Scientist: Our target is the acyl-CoA thioester hydrolase YbgC from Bacteroidota, and the binder is a nanobody, with both chains numbered sequentially.
Target sequence: MIHSTHSIRVRYAETDPMKYVYYGNYATYFELGRVELFRSIGVSYDEIEKQGIWLPVSDYKIKYLKPALYDQKLEIHTFMRKIPGVRIEFEYEIYNENGIKITEASTTLFFLNSETQKVIKCPDFLMKLIEENWKEEEH
Starting nanobody: QVQLQESGGGLVQAGGSLRLSCAASGSVVSSSVTTWYRQAPGKQREWVATMNNNGRTTYASSVEGRFTLSRDNAKNTVYLQMNSLKPEDTAVYYCNLHYGRRQYWGQGTQVTVSS

The predicted pose of the binder on its target:
Amino acid sequence: MIHSTHSIRVRYAETDPMKYVYYGNYATYFELGRVELFRSIGVSYDEIEKQGIWLPVSDYKIKYLKPALYDQKLEIHTFMRKIPGVRIEFEYEIYNENGIKITEASTTLFFLNSETQKVIKCPDFLMKLIEENWKEEEH
Amino acid sequence: QVQLQESGGGLVQAGGSLRLSCAASGSVVSSSVTTWYRQAPGKQREWVATMNNNGRTTYASSVEGRFTLSRDNAKNTVYLQMNSLKPEDTAVYYCNLHYGRRQYWGQGTQVTVSS
Repeated sequence: MIHSTHSIRVRYAETDPMKYVYYGNYATYFELGRVELFRSIGVSYDEIEKQGIWLPVSDYKIKYLKPALYDQKLEIHTFMRKIPGVRIEFEYEIYNENGIKITEASTTLFFLNSETQKVIKCPDFLMKLIEENWKEEEH
Repeated sequence: QVQLQESGGGLVQAGGSLRLSCAASGSVVSSSVTTWYRQAPGKQREWVATMNNNGRTTYASSVEGRFTLSRDNAKNTVYLQMNSLKPEDTAVYYCNLHYGRRQYWGQGTQVTVSS
């Protein structure tokens, strides 16, 4: 599997009147997580798209365990646990500054040729980067 | 099972330095995210620093510029170099290793900084 982390600090604009991060804004944290994971294996998301490959999200699941507040520093963990095929799956965990897990999530994306609009398999160049950076999980 | 052993804690004067070690069983450090936390008496545990499996590091603002993470993959060990220590750094320091679907914790090492 591939495991990446990134940090964010909650901004005022991301919170709602209850002072919690608005539930819909978590998706942007996870988008950044996917971007950082790809960078960690040597490719930008922009470079993938310039190769004529789109990655639309087909499924998004999230569980809110504890709220996040303005000005808190969050550590977002992003996991790719399966070698991709037509679909690529990501799992996410968010930790607060106390090391407490506050959020769990997952997204499924699929590979789309931007010109033909057809579903494709993970392109060979990206598959090579994934396999080169793949770490086996202990059972 | 991965087992963690922290070491390198002790008593040091303000302005001094210590190097903490987190040694893991097996060849797992290069495949893991390692995080240091600390907990002072009567306070909640706080995040100190994280090293990604690709070697990227991030730090809490209270320690940035003073603390440095490094690793030795051959020894399966992560180090926390702590410089310019302050009495406020006094705590038990815990190593956390996130490997696969599991997290592993060390038992902690005491750091005491006298004025």
Everything we say about binding here rests on computed structures and computed outcomes, not on measurements. The first variant carries T50->Y, in CDR2. How does it do?

Colleague: It is predicted to bind far more weakly, so the parent sequence stays. T50 hydrogen-bonds to the target's E75 and sits against it. With Y50 the prediction settles on no reliable placement of the nanobody. Tyrosine is much larger than threonine, so crowding is a likely reason.

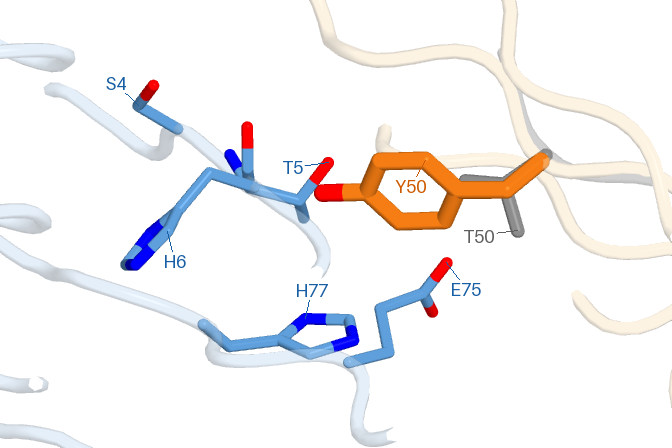
Close-up of T50->Y laid onto the earlier pose, with the old side chain in gray, the new one in orange, and target residues S4, T5, H6, E75 and H77 in blue. Each close-up shows one of several predicted models, with close polar atoms joined by dashes; the discussion ignores those that don't recur across predictions.

Scientist: Next come two swaps together: V33->I in CDR1 and R101->Q in CDR3. What happens?

Colleague: The pair is predicted to weaken binding greatly, and the parent sequence is kept. V33 lies against H3 and T5 of the target. R101 forms a salt bridge with E91 and rests on R81, despite sharing its positive charge. The variant has no dependable pose. Glutamine has no charge to offer E91, which may contribute, but the two swaps can't be separated here.

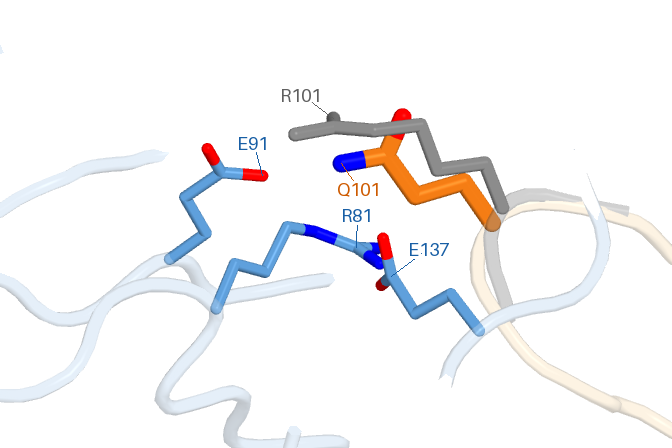
Close-up of R101->Q laid onto the earlier pose, with target residues R81, E91 and E137.

Scientist: What about R56->A, also in CDR2?

Colleague: Predicted binding is about the same, and the parent sequence remains as it was, with R56. That arginine forms a salt bridge with the target's E36, while A56 makes no lasting contact. So the modelled salt bridge seems to add little, perhaps because charged groups also give up contact with water when they pair.

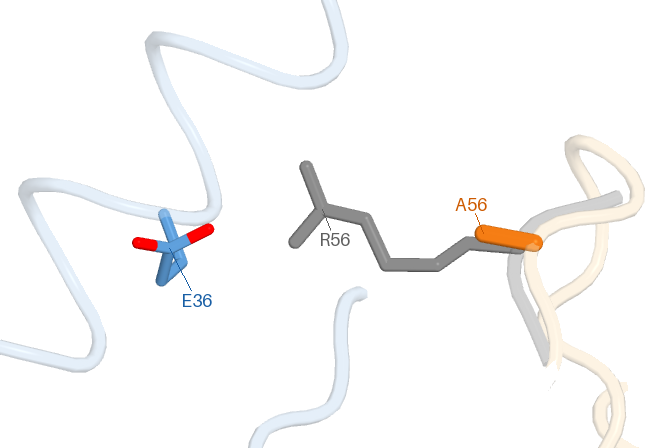
Close-up of R56->A, with target residue E36.

Scientist: Then Q103->R, near the end of CDR3. Does the added charge matter?

Colleague: This swap is predicted to improve binding, and the variant becomes the new parent sequence. Q103 packs against the target's Y95 and hydrogen-bonds to it. R103 still packs there, but its hydrogen bond now goes to the backbone of G99. V33 also gains contact with H77. Arginine's longer side chain probably helps it reach G99 while still covering the aromatic ring.

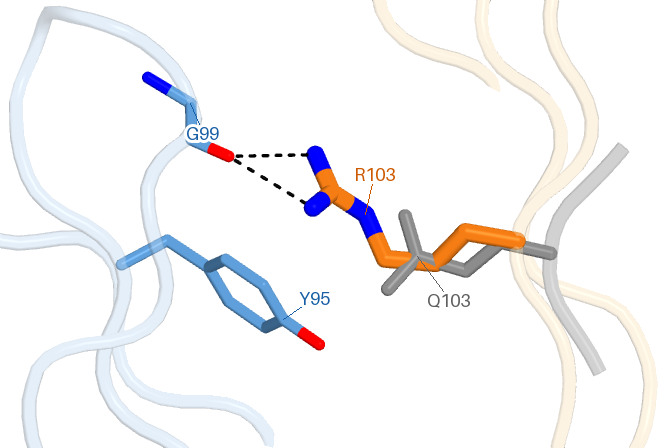
Close-up of Q103->R, with target residues Y95 and G99.

Scientist: Now Y99->D, also in CDR3, which trades a large aromatic side chain for a small acidic one.

Colleague: It is predicted to bind far more tightly, and D99 is carried forward. Yet its own contacts don't explain that: Y99 packs on the target's E138, whereas D99 only grazes M1. The changes are around it. H98 gains a hydrogen bond to E93, N53 gains one from its backbone to K135, and R101 moves its salt bridge from E91 to E137. S31 loses its contact with K135. Perhaps removing the bulky tyrosine lets its neighbors settle better.

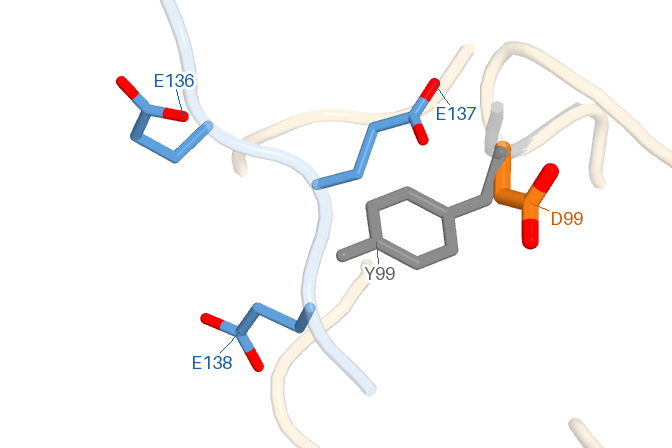
Close-up of Y99->D, with target residues E136, E137 and E138.

Scientist: Back to CDR2, with N52->R on its own.

Colleague: That variant is expected to have greatly reduced affinity, so N52 stays in the parent sequence. N52 hydrogen-bonds to the target's T5 and packs against it. With R52 alone, the nanobody no longer has a trustworthy predicted position. Arginine is longer and charged, so it may not fit where asparagine did without other adjustments.

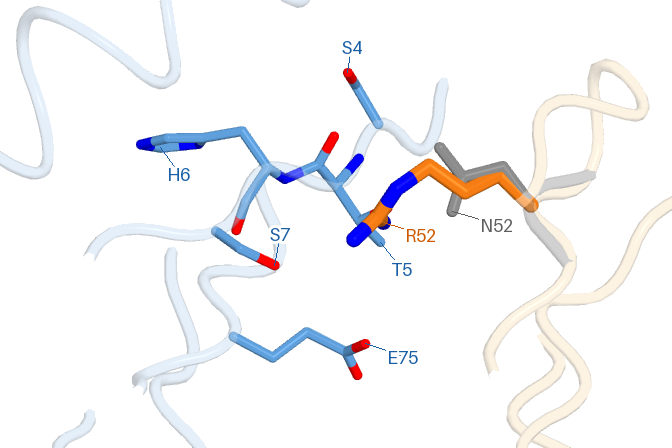
Close-up of N52->R laid onto the earlier pose, with target residues S4, T5, H6, S7 and E75.

Scientist: Suppose position 103 goes back, R103->Q, now that D99 is in place?

Colleague: Going back is predicted to impair binding severely, so R103 is retained. Q103 recovers its hydrogen bond to Y95 and still packs on that ring, but the bond to the G99 backbone disappears. The shorter, neutral glutamine seems a poor substitute for arginine here, even though it touches the same tyrosine.

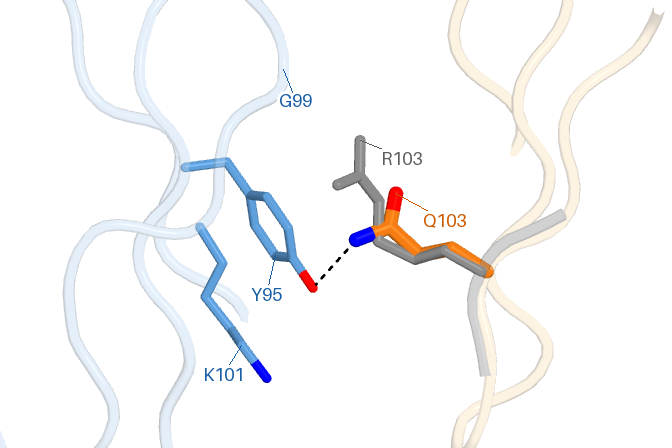
Close-up of R103->Q, with target residues Y95, G99 and K101.

Scientist: Another pair: V33->I in CDR1 with N53->S in CDR2. Both are modest changes in size.

Colleague: Together they are predicted to bind more weakly, and neither is kept. I33 holds V33's contacts with H3, T5 and H77 and adds S4. S53 keeps the side-chain hydrogen bond to the backbone of H3, but the backbone bond from position 53 to K135 is lost, as is N52's hydrogen bond to T5. Those losses fit the result, though we can't say which swap causes them.

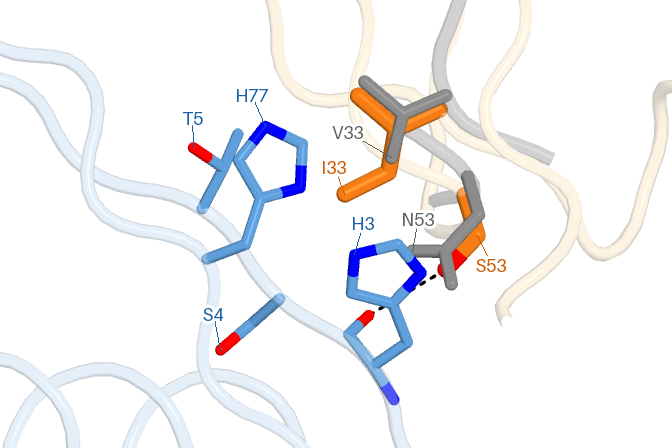
Close-up of V33->I and N53->S, with target residues H3, S4, T5 and H77.

Scientist: T50->S keeps the hydroxyl and removes only a methyl group. Is that tolerated?

Colleague: Not well: the swap is expected to reduce affinity, and T50 remains. S50 still hydrogen-bonds to the target's E75, so that bond alone isn't enough. Nearby, Y37 gains a hydrogen bond to E75 and N53 a backbone one with H3, but Y37 loses its packing on N98, and W47 loses its packing on K73 and E97. The missing methyl may leave this patch less well filled.

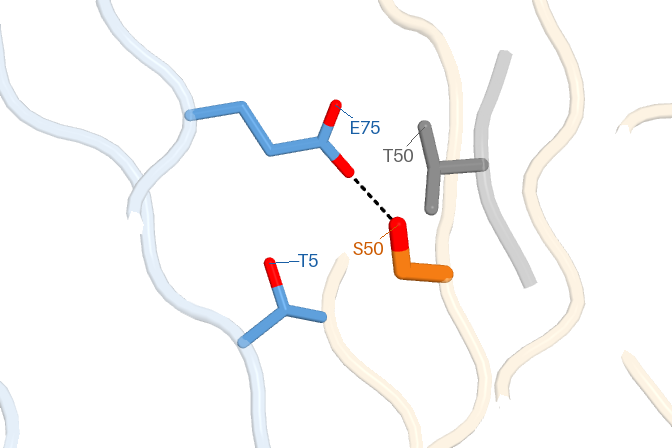
Close-up of T50->S, with target residues T5 and E75.

Scientist: The next variant has S27->R in CDR1 and G100->E in CDR3.

Colleague: It is predicted to bind much more weakly, and the parent sequence is unchanged. S27 makes only slight contact with the target's E138, while the backbone of G100 hydrogen-bonds to R81. With both swaps, no pose can be relied on. Glutamate puts a sizeable side chain where glycine has none, which could crowd the loop, but the effect of R27 isn't isolated.

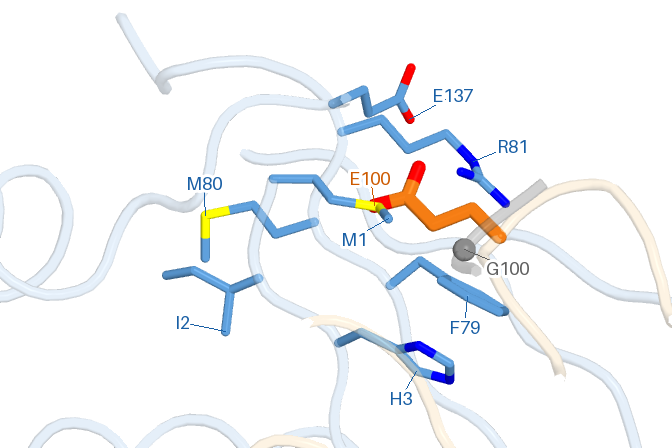
Close-up of G100->E laid onto the earlier pose, with target residues M1, I2, H3, F79, M80, R81 and E137.

Scientist: And N53->R together with D99->Y, which restores the original residue at 99?

Colleague: A large loss of binding is predicted, so N53 and D99 both stay. R53 reaches the backbones of M1 and N133 and packs on H3 and K135, so it gains contacts. Y99 touches E136 and E138 only lightly. Meanwhile H98 gives up its hydrogen bond to E93 for one to H77, the G100 backbone loses its bond to R81, and R101 pairs with E91 again. The return of bulky Y99 may be disturbing the loop, but R53 could share the blame.

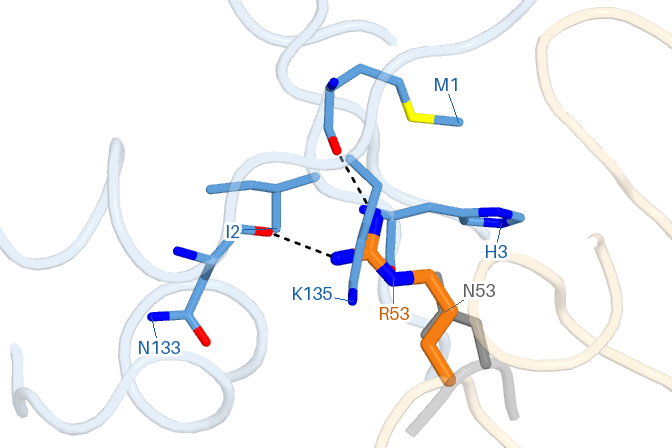
Close-up of N53->R, with target residues M1, I2, H3, N133 and K135.

Scientist: Then V33->L with G100->Y.

Colleague: This pair, too, is predicted to weaken binding greatly, and the parent sequence holds. V33 packs on H3, T5 and H77 of the target, and G100 offers its backbone to R81. The variant gives no pose to trust, so its new contacts can't be read. A large tyrosine in place of glycine is a plausible problem, but L33 can't be cleared.

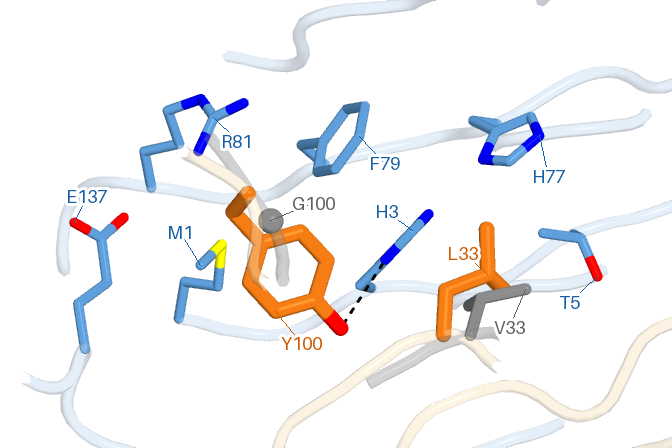
Close-up of G100->Y and V33->L, with target residues M1, H3, T5, H77, F79, R81 and E137.

Scientist: G100->N tests that position by itself, with a smaller side chain.

Colleague: Even alone, it is predicted to impair binding severely, so the glycine is kept. N100 retains the backbone hydrogen bond to R81, adds a side-chain one to H3, and packs on M1 and H3. The only listed loss is N53's backbone bond to K135. Extra contacts evidently don't make up for the change, and a likely reason is that the loop has little room for any side chain here.

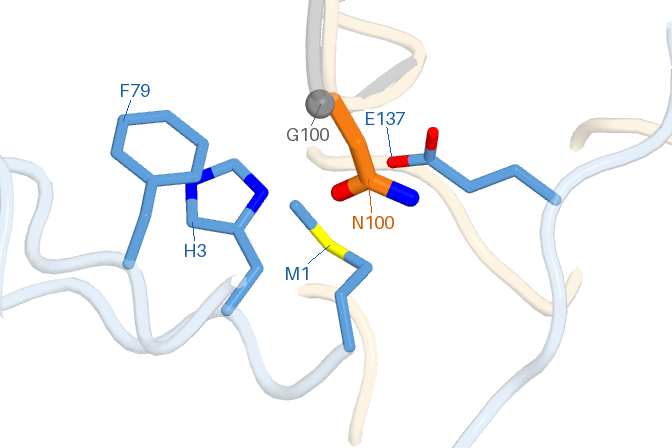
Close-up of G100->N, with target residues M1, H3, F79 and E137.

Scientist: What if position 103 becomes small, with R103->S?

Colleague: The swap is predicted to weaken binding, and R103 stays. S103 has no steady contact with the target, so both the packing on Y95 and the hydrogen bond to the G99 backbone are gone. Serine is probably too short to replace them.

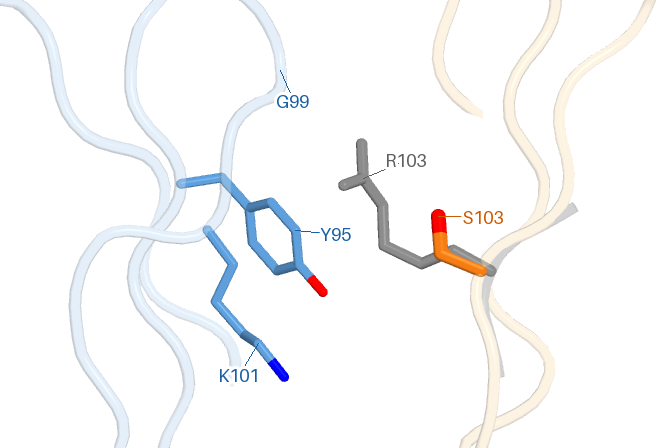
Close-up of R103->S, with target residues Y95, G99 and K101.

Scientist: Now N52->R returns, this time with T58->D, also in CDR2.

Colleague: The pair is predicted to strengthen binding, and both swaps enter the parent sequence. R52 keeps a hydrogen bond to T5 and forms a salt bridge with the target's E75. T58 has no steady contact, but D58 forms a salt bridge with K73. In exchange, V33 loses its packing on H3 and T5, and T50 its hydrogen bond to E75. Each new side chain meets an opposite charge, which likely helps. Since R52 alone fares so badly in the predictions, D58 appears to make it workable, though D58 alone is untested.

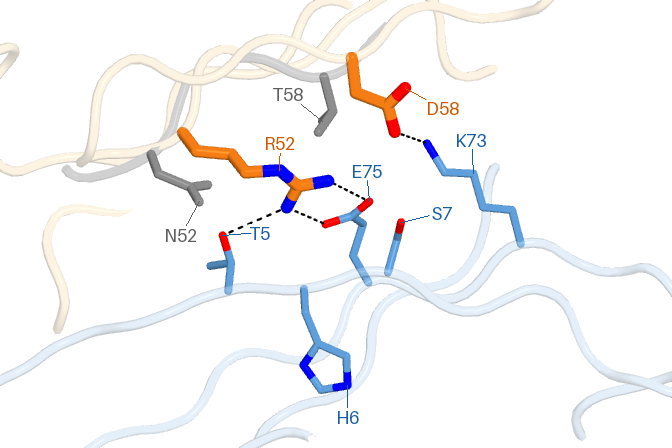
Close-up of N52->R and T58->D, with target residues T5, H6, S7, K73 and E75.

Scientist: And R103->F, which puts an aromatic ring near Y95?

Colleague: It is predicted to bind far more weakly, so the parent sequence keeps R103. The arginine's packing on Y95 and its bond to the G99 backbone have no reliable counterpart, because the variant has no settled pose. Phenylalanine can't make that side-chain hydrogen bond, which may be part of the reason.

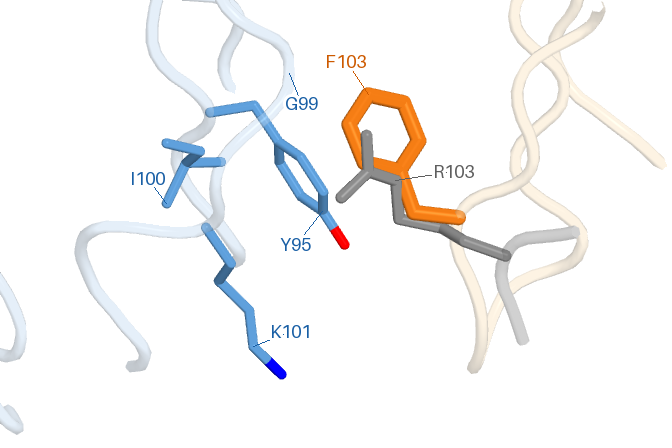
Close-up of R103->F, with target residues Y95, G99, I100 and K101.

Scientist: So which design comes out best?

Colleague: The one carrying N52->R, T58->D, Y99->D and Q103->R. It is predicted to bind far more tightly than the starting nanobody.
Final design: QVQLQESGGGLVQAGGSLRLSCAASGSVVSSSVTTWYRQAPGKQREWVATMRNNGRTDYASSVEGRFTLSRDNAKNTVYLQMNSLKPEDTAVYYCNLHDGRRRYWGQGTQVTVSS

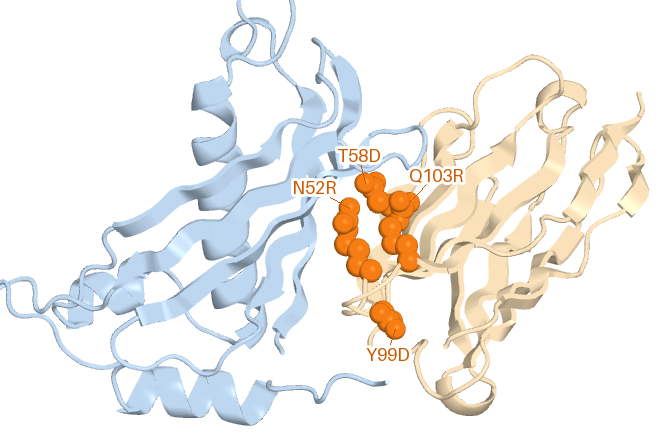
The whole final complex, with the target in pale blue, the nanobody in pale orange, and the side chains that differ from the start as orange spheres.

Scientist: What does this target want from a binder?

Colleague: The predictions favor charge pairing along the strand with K73 and E75: an acid at 58 for K73 and an arginine at 52 for E75, introduced together, since R52 alone is predicted to do badly. Position 50 favors threonine; serine is predicted to be worse and tyrosine much worse.

In CDR3, position 103 favors a long side chain that can both cover Y95 and hydrogen-bond to the G99 backbone. Arginine does this, while glutamine, serine and phenylalanine all fall short in the predictions. Position 100 favors glycine, and even asparagine is costly. Position 99 favors aspartate over a bulky tyrosine, though the contacts don't fully say why. R101 suits the acidic E137, but its replacement was only seen alongside V33->I.

Valine at 33 and asparagine at 53 are the safer choices, with doubt, because their swaps always came in pairs. R56 looks free to change, at least in the starting background. H98, which contacts H3, H77, F79, Y95 and E93, and W47, which packs on K73 and E97, also carry much of the modelled interface. Neither was varied, so keeping them is a cautious choice, not a tested one.

Above all, avoid judging a swap by its contact count: R53 and N100 both gain contacts in variants predicted to bind far more weakly.